Substitutions in a minibinder against a Peptoniphilus Se/S carrier-like protein

The starting design is a 91-residue minibinder that lays a sheet of strands against its target, a putative Se/S carrier protein-like domain-containing protein from Peptoniphilus. All structures, and all judgments of whether a change strengthens, weakens or preserves binding, are computed rather than measured.

Target sequence: MLEYYILTFDSSNKSIKAERILRKNKLKARVIPIPEELSRGCGFSVKLEGELEIAKDFLKEKNIYSRGIYKFKEDSGRKIIKIGEK

Starting binder sequence: MKKKITIIILREAYYDEDDPDQKEPDVIFRAFYQDENGREIGPEEFYDINLEEVIKAVRKKYPNAELVGSAYEIDDDGHRANIYYFIYYEN

Predicted starting complex, target first:
């Protein structure tokens, strides 16, 4: 079972900055195009593999706040659960 | 049956916070690929290159990929993001 988080932001630049912060702190984060399930518009989001609370702390330190936090679960299909905002 | 590949080229121009003497931004290109089900097919990074050359590289894989949209953002720190959307149909 593969699980990961998607963090969405108000702009593509914020997604890119978030990726930079998280990767500098050795977290498994990368920018991806925003999943179609979350938005039909253009833009980027951050895919994060584990360590969500630690990631939020690093982003908060830099005054970066996600618009939405989603847990993706890919076992027999792709399931998406919104778990927060911040 | 046509198979749709979405190609997204991102040009990032940014300043490294760890280099206070930096006068010109660093520029990186990334190409993202999504298959017909919206799943990502690993990104590709390009350094010391321009948009025309990135498009050529993309079109070697996906001939006649068609530009269908673009977007531009700049933040308060002067960080820029240019986003170019291409679509390619197999067969």
């Amino acid at each position: 079972m593969l699980e990961y988080y998607i963090l969405t932001f108000d702009s593509s630049n914020k997604s890119i900055k978030a990726e930079r912060i998280l990767r500098k702190n050795k977290l498994k984060a990368r920018v991806i195009p925003i999943p179609e399930e979350l938005s039909r518009g253009c833009g980027f989001s951050v895919k994060l593999e584990g360590e969500l609370e630690i990631a939020k702390d690093f982003l908060k330190e830099k005054n970066i706040y996600s618009r939405g936090i989603y847990k993706f679960k890919e076992d027999s299909g792709r399931k998406i659960i919104k778990i927060g905002e911040k | 049956m046509k198979k749709k590949i979405t190609i997204i080229i991102l040009r990032e121009a940014y300043y490294d916070e760890d280099d206070p003497d930096q006068k010109e931004p660093d520029v990186i290109f990334r190409a993202f690929y999504q298959d017909e089900n919206g799943r990502e097919i690993g990104p590709e990074e390009f350094y010391d290159i321009n948009l025309e050359e990135v498009i050529k590289a993309v079109r070697k894989k996906y001939p006649n990929a068609e530009l269908v949209g673009s977007a531009y953002e700049i933040d308060d720190d002067g960080h820029r993001a240019n986003i170019y959307y291409f679509i390619y149909y197999e067969n």

The binder's Ile8, Leu10, Phe32 and Ile83 cover a hydrophobic patch formed by the target's Ile16, Val31, Pro33 and Phe44. Binder Glu73 hydrogen-bonds to target Ser12 and Asn13 at the start of a helix, binder Arg30 pairs with target Glu19, and acidic binder loops meet the target's Lys17, Lys24, Arg30 and Lys62. Every substitution below is in the binder, and each variant is built on the running best and compared with it.

What does His79→Asn, in strand 5, do?

Result: It is predicted to be helpful and becomes the running best. The histidine's backbone hydrogen bond to target Asn13 disappears, and the asparagine only grazes the target. Elsewhere, binder Tyr14 gains a hydrogen bond to target Asn13 and packing against Ile16, and binder Asp75 pairs with target Lys17. Binder Glu12 and Glu73 each lose a polar contact, but the gains may outweigh these, making the benefit indirect.

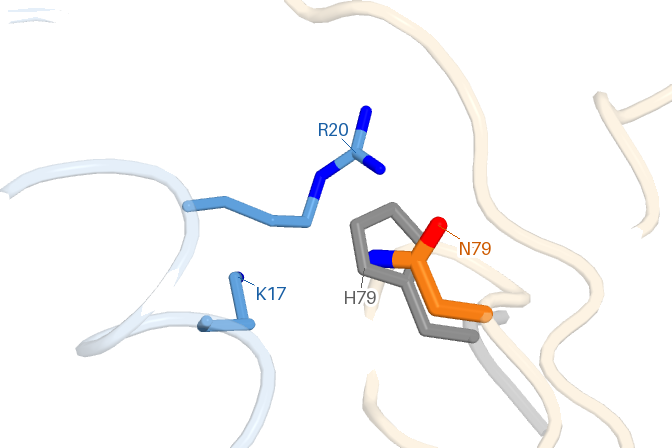
His79→Asn near target Lys17 and Arg20, with the old side chain gray, the new one orange and target residues blue. Here and below, any dashes link polar atoms that lie close in one sampled model; the text goes by what most predictions agree on, which may be fewer bonds.

How does the charge reversal Arg80→Glu, also in strand 5, fare?

Result: It is predicted to be harmless, and the running best stays. Either side chain only brushes target Asn13, which may be why charge matters little here. Binder Asp75 loses its packing against that residue at no evident cost.

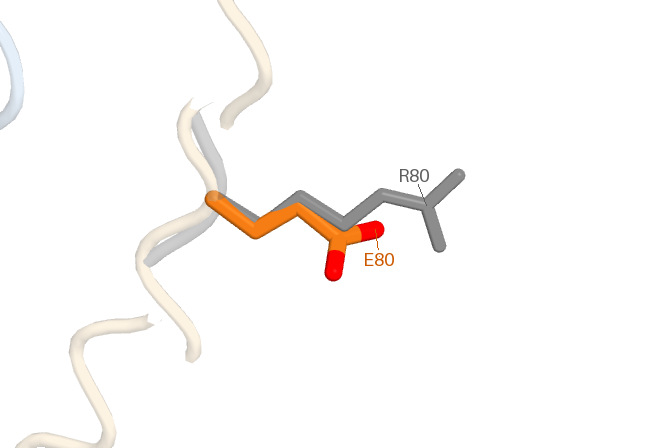
Arg80→Glu, with no target residue near enough to be drawn.

What happens with Asp18→Pro in a loop, Phe32→Ile in strand 2 and Pro43→Lys in strand 3?

Result: The variant is predicted to bind far more weakly and is dropped. No reliable docked structure emerges, so only the old contacts offer clues. Binder Phe32 lies across target Val31, Pro33 and Phe44, which a smaller, branched isoleucine may cover poorly. Proline cannot keep Asp18's salt bridge to target Lys24, and the new lysine may be repelled by target Arg30. Any of these could contribute.

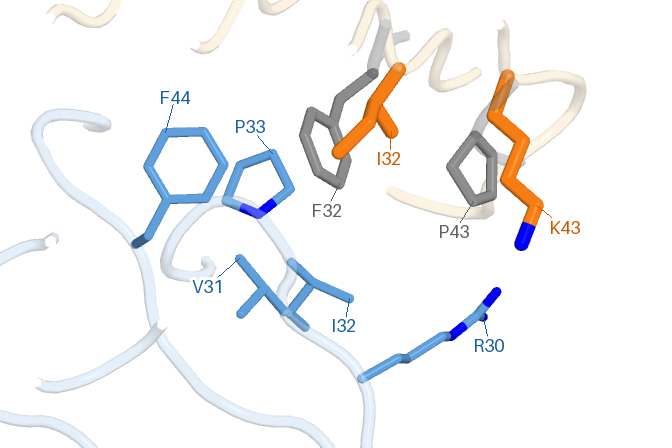
Phe32→Ile and Pro43→Lys with target Arg30, Val31, Pro33 and Phe44.

What about the loop substitutions Gly38→Trp and Glu40→Tyr, with Ile74→Leu in strand 4?

Result: The set comes out level in the prediction and is not kept. Trp38 packs against and hydrogen-bonds to target Glu36. Tyr40 gives up the salt bridge to target Arg30 and rests on target Pro33, which binder Gln34 leaves. Position 74 stays peripheral, and the gains and losses seem to cancel.

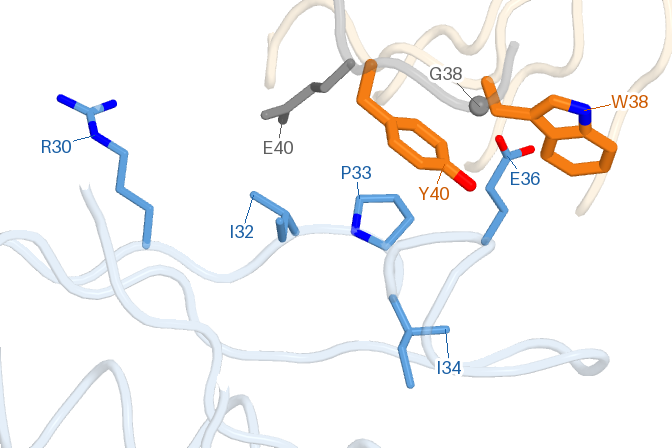
Glu40→Tyr and Gly38→Trp with target Arg30, Ile32, Pro33 and Glu36.

What is the effect of Ala81→Val, in strand 5?

Result: It is computed to be neutral, so alanine stays. The larger valine turns glancing contact with target Asn13 and Ile16 into real packing, but added contact does not always improve a design.

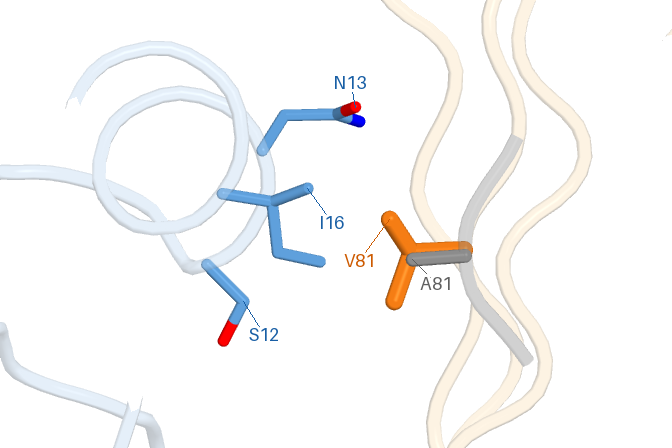
Ala81→Val with target Ser12, Asn13 and Ile16.

How does Glu73→His, in strand 4, compare?

Result: It is predicted to be very harmful and is discarded. The glutamate hydrogen-bonds to target Ser12 and to the backbone of Ser12 and Asn13, whereas the histidine variant cannot be placed with confidence. A carboxylate suits the exposed amide groups at the start of a helix, and a bulky, mostly neutral ring probably cannot fill that role.

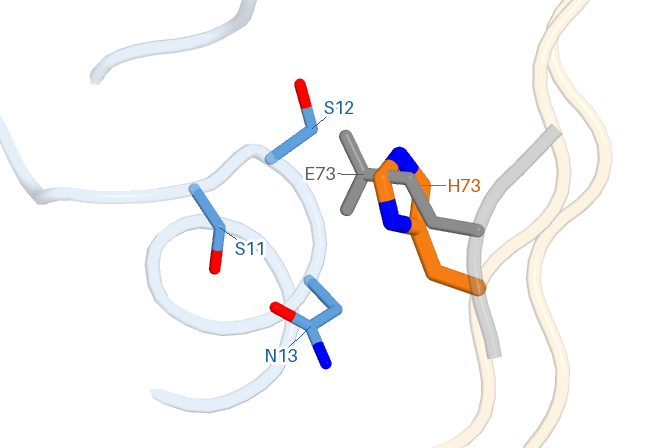
Glu73→His with target Ser11, Ser12 and Asn13.

What follows from Ala71→Glu, on the same strand?

Result: Predicted binding is about unchanged, and the running best stands. The alanine has no lasting contact and the glutamate just reaches target Cys42, so the added charge appears to find no partner.

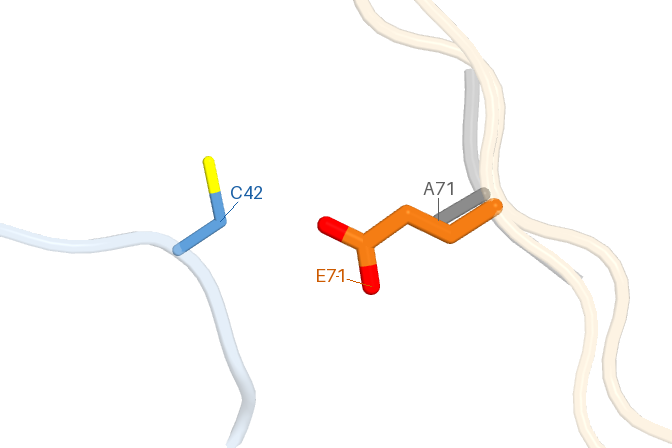
Ala71→Glu with target Cys42.

What do Glu12→Tyr in strand 1, Tyr15→Trp in the following loop and Glu73→Ser do together?

Result: They are computed to be strongly unfavorable and are dropped. Tyr12 removes a negative charge beside target Glu19 and lies against Ile16 and Arg20, while Trp15 makes no stable contact. The short Ser73 has only a backbone hydrogen bond to target Asn13, and binder Tyr14 and Asp75 lose their earlier gains. Losing Glu73 is a plausible cause, given the histidine variant, but it is not isolated here.

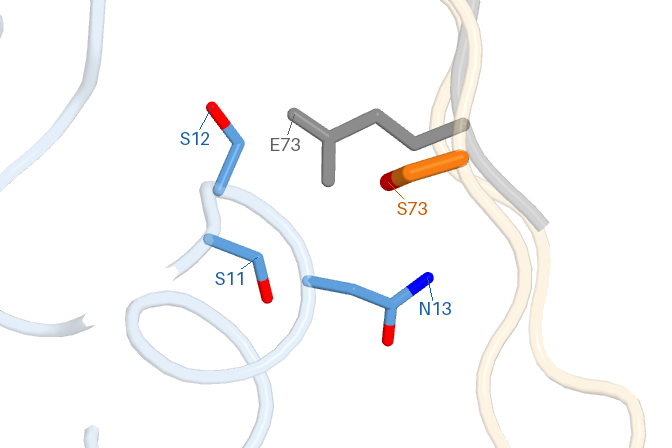
Glu73→Ser with target Ser11, Ser12 and Asn13.

How do Phe32→Trp, Pro43→Tyr and Ile83→Thr, in strands 2, 3 and 5, fare?

Result: This variant is predicted to bind more tightly, and all three substitutions join the running best. Trp32 retains the phenylalanine's packing, extends it to target Ile32 and hydrogen-bonds to the backbone of target Val31. Tyr43 only skims target Arg30, and Thr83 still rests on target Phe44. Binder Arg39 also gains packing against target Arg78, and binder Glu73 a hydrogen bond to target Asn13. The indole, a broad ring with a donor, is an appealing explanation, though credit belongs to the set.

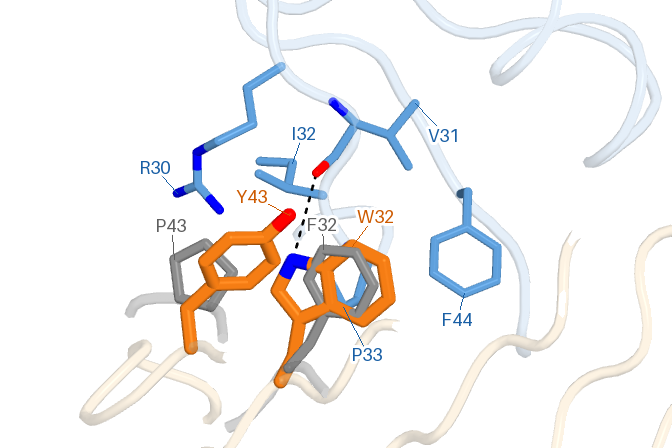
Phe32→Trp and Pro43→Tyr with target Arg30, Val31, Ile32, Pro33 and Phe44.

What comes of Ile8→Thr in strand 1, Arg39→Glu in a loop and Asn79→Leu in strand 5?

Result: The combination is predicted to diminish binding and is set aside. Thr8 still meets target Pro33 and Phe44, but offers them less hydrophobic surface. Glu39 loses the arginine's salt bridge to target Glu37 and its packing against Arg78. Leu79 remains marginal, yet binder Tyr14 lets go of target Asn13 and Ile16. These possible costs cannot be separated.

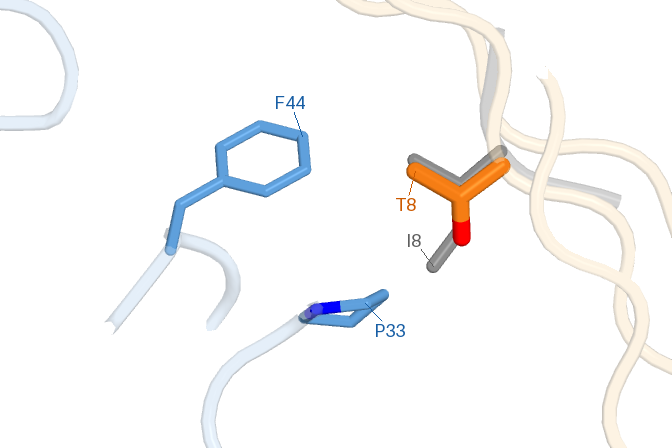
Ile8→Thr with target Pro33 and Phe44.

What does Ile74→Glu, in strand 4, do?

Result: It is predicted to be harmless but is not adopted. Both residues only graze target Asn13 and no other contact shifts, suggesting a tolerant position.

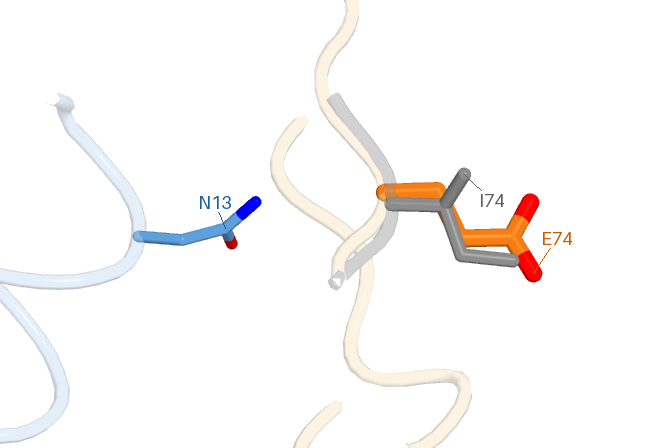
Ile74→Glu with target Asn13.

How does Trp32→Tyr, in strand 2, compare?

Result: The two come out about even in the prediction, and tryptophan stays. Tyrosine covers the same target residues and also hydrogen-bonds to the backbone of target Val31, so either aromatic donor appears to serve. Binder Ile8 loses touch with target Phe44, while binder Asp26 gains a salt bridge to target Arg20.

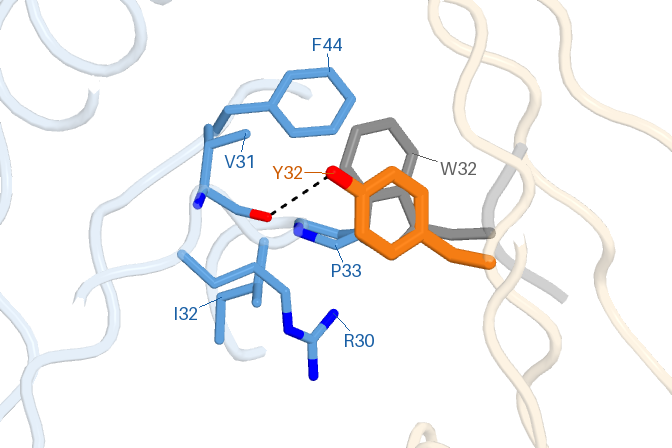
Trp32→Tyr with target Val31, Ile32, Pro33 and Phe44.

What happens with Arg30→Phe, on the same binder strand?

Result: It comes out far behind in the prediction and is rejected. The salt bridge to target Glu19 is lost, and the ring settles on target Ile16, which binder Leu10 no longer contacts. Binder Glu12 replaces Tyr14 at target Asn13. Although the arginine sits near the like-charged target Arg23, its ion pair and the arrangement around it seem worth much more than the new packing.

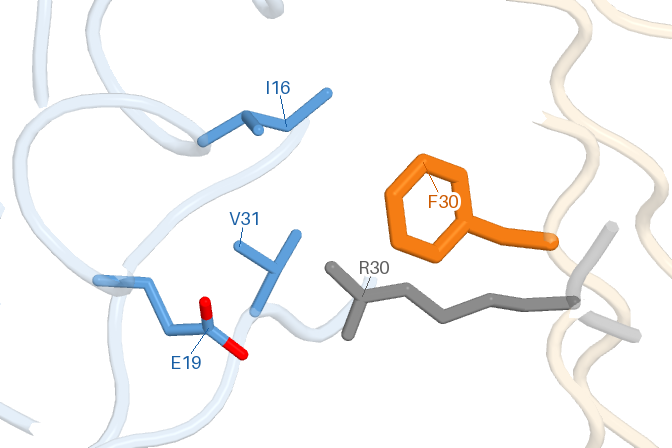
Arg30→Phe with target Ile16, Glu19 and Val31.

What if the loop substitution Glu17→Asp accompanies Trp32→Tyr and Ile74→Glu?

Result: The set is computed to be neutral and is not carried forward. Tyr32 and Glu74 behave as they do singly. The shorter Asp17 loses the salt bridge to target Lys62, but binder Asp18 picks it up, which may compensate.

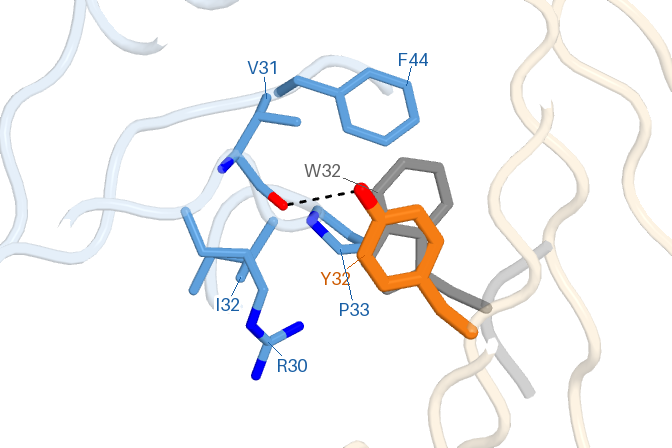
Trp32→Tyr in this combination, with target Val31, Ile32, Pro33 and Phe44.

What is the effect of Lys4→Arg, in strand 1?

Result: Predicted binding holds steady, and lysine stays. The charge is conserved, and neither side chain keeps a contact with the target.

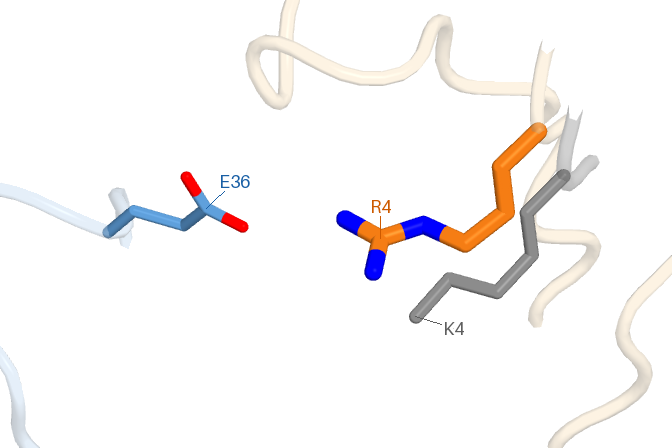
Lys4→Arg with target Glu36.

How does the loop charge reversal Asp16→Arg fare?

Result: It is predicted to be harmless, leaving the running best in place. Arg16 finds no steady partner, and target Lys24 loses its salt bridges to binder positions 16 and 18. Those pairs may be worth little, or a new one between binder Glu12 and target Arg20 may offset them.

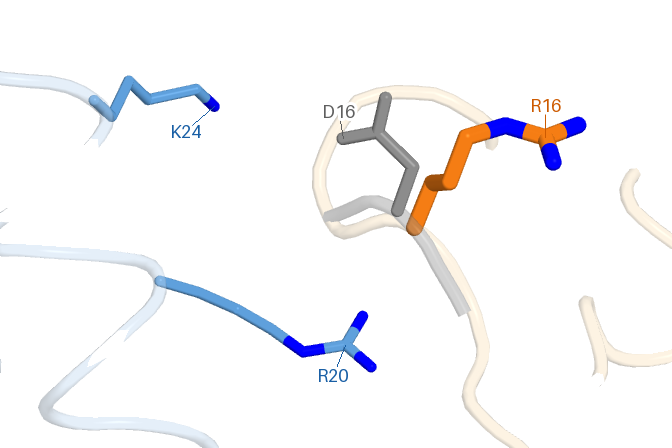
Asp16→Arg with target Arg20 and Lys24.

What about Tyr15→Arg, in the same loop?

Result: It comes out level in the prediction and is not kept. The tyrosine only brushes target Arg20, and the arginine has no lasting contact. Binder Tyr14 shifts from target Asn13 and Ile16 to Lys17, while new salt bridges to target Arg20 and Lys62 may balance any loss.

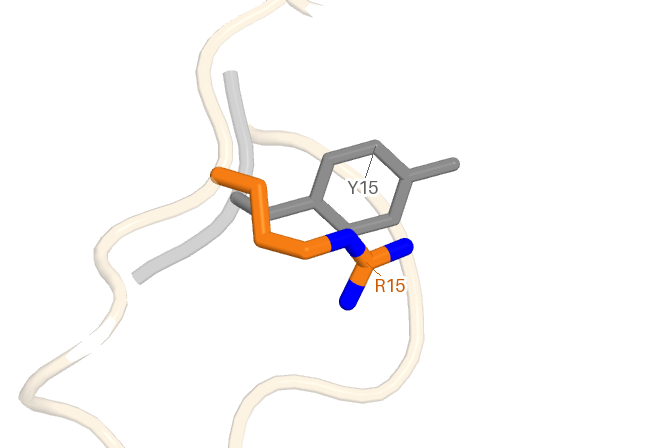
Tyr15→Arg, with no target residue close enough to show.

What do Trp32→Met and the strand 5 substitutions Arg80→Thr and Tyr85→Ile do together?

Result: The variant is predicted to bind more weakly and is dropped. Methionine still meets target Ile32, Pro33 and Phe44, but loses both packing and hydrogen bond at Val31. Ile85 hardly reaches target Cys42, on which the tyrosine rests, and position 80 stays peripheral. Removing the aromatic rings probably matters, though neither change is tested alone.

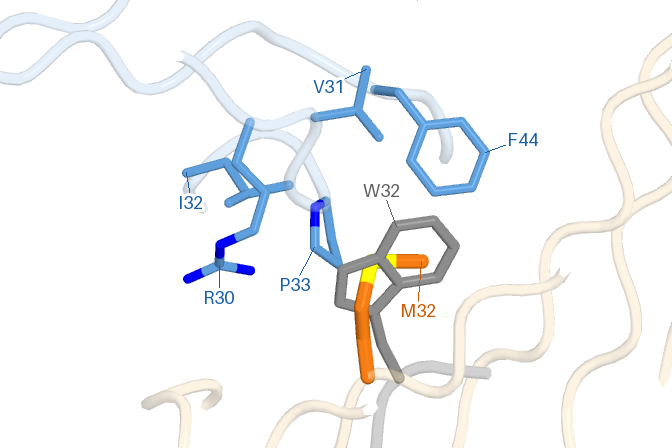
Trp32→Met with target Val31, Ile32, Pro33 and Phe44.

What happens when Trp32→Tyr, Arg80→Glu and Ala81→Val are combined?

Result: Together they are computed to be neutral, as each is alone, and none is kept. Tyr32 preserves the hydrogen bond to target Val31, Glu80 has no steady contact, and Val81 presses against target Asn13 and Ile16. Binder Ile8 again loses contact with target Phe44, perhaps offsetting the added packing.

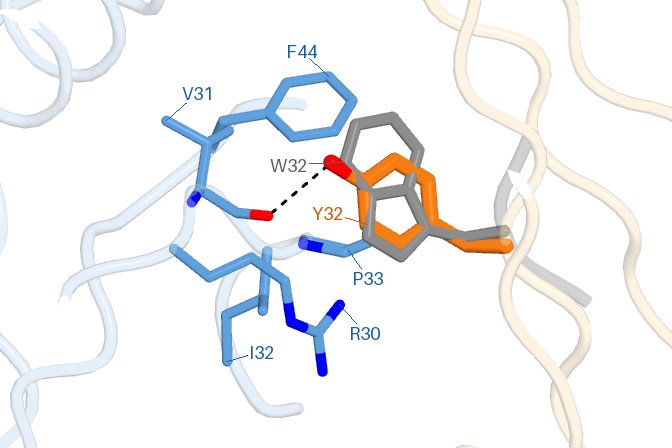
Trp32→Tyr in this variant, with target Val31, Ile32, Pro33 and Phe44.

The overall best design carries His79→Asn, Phe32→Trp, Pro43→Tyr and Ile83→Thr. It comes out far ahead of the starting design in the prediction, with a confidently modelled interface.

Final binder sequence: MKKKITIIILREAYYDEDDPDQKEPDVIFRAWYQDENGREIGYEEFYDINLEEVIKAVRKKYPNAELVGSAYEIDDDGNRANTYYFIYYEN

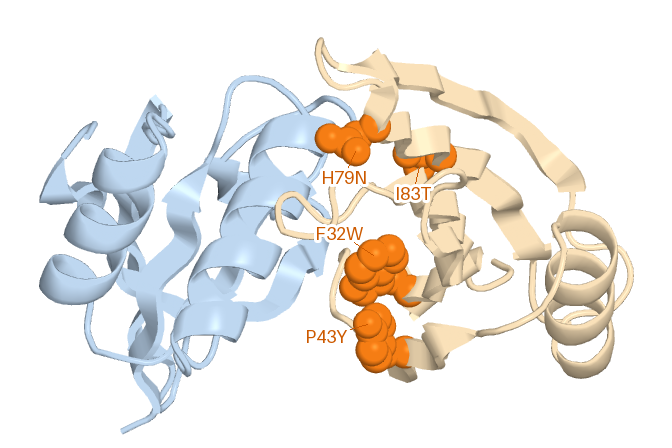
The whole final complex, with the target pale blue, the binder pale orange and the side chains that differ from the start as orange spheres.

Against this target, the predictions favor a hydrophobic center flanked by specific polar contacts. Binder position 32 does best as an aromatic hydrogen-bond donor, tryptophan or tyrosine, covering target Val31, Ile32, Pro33 and Phe44 and bonding to the Val31 backbone. Binder Ile8, Leu10, Thr83 and Tyr85 complete the packing. Binder position 73 calls for glutamate at the start of the target helix, and binder position 30 for arginine opposite target Glu19. Asparagine is preferred to histidine at binder position 79, apparently through its effect on other contacts.

The predictions argue against histidine at binder position 73 and phenylalanine at 30, each very costly alone. With less certainty, since the evidence comes from combined substitutions, they also disfavor serine at 73, a nonaromatic residue at 32 or 85, and the set of threonine at 8, glutamate at 39 and leucine at 79. Binder positions 4, 15, 16, 71, 74, 80 and 81 tolerate the substitutions tried, but new charge or bulk there brings no predicted gain.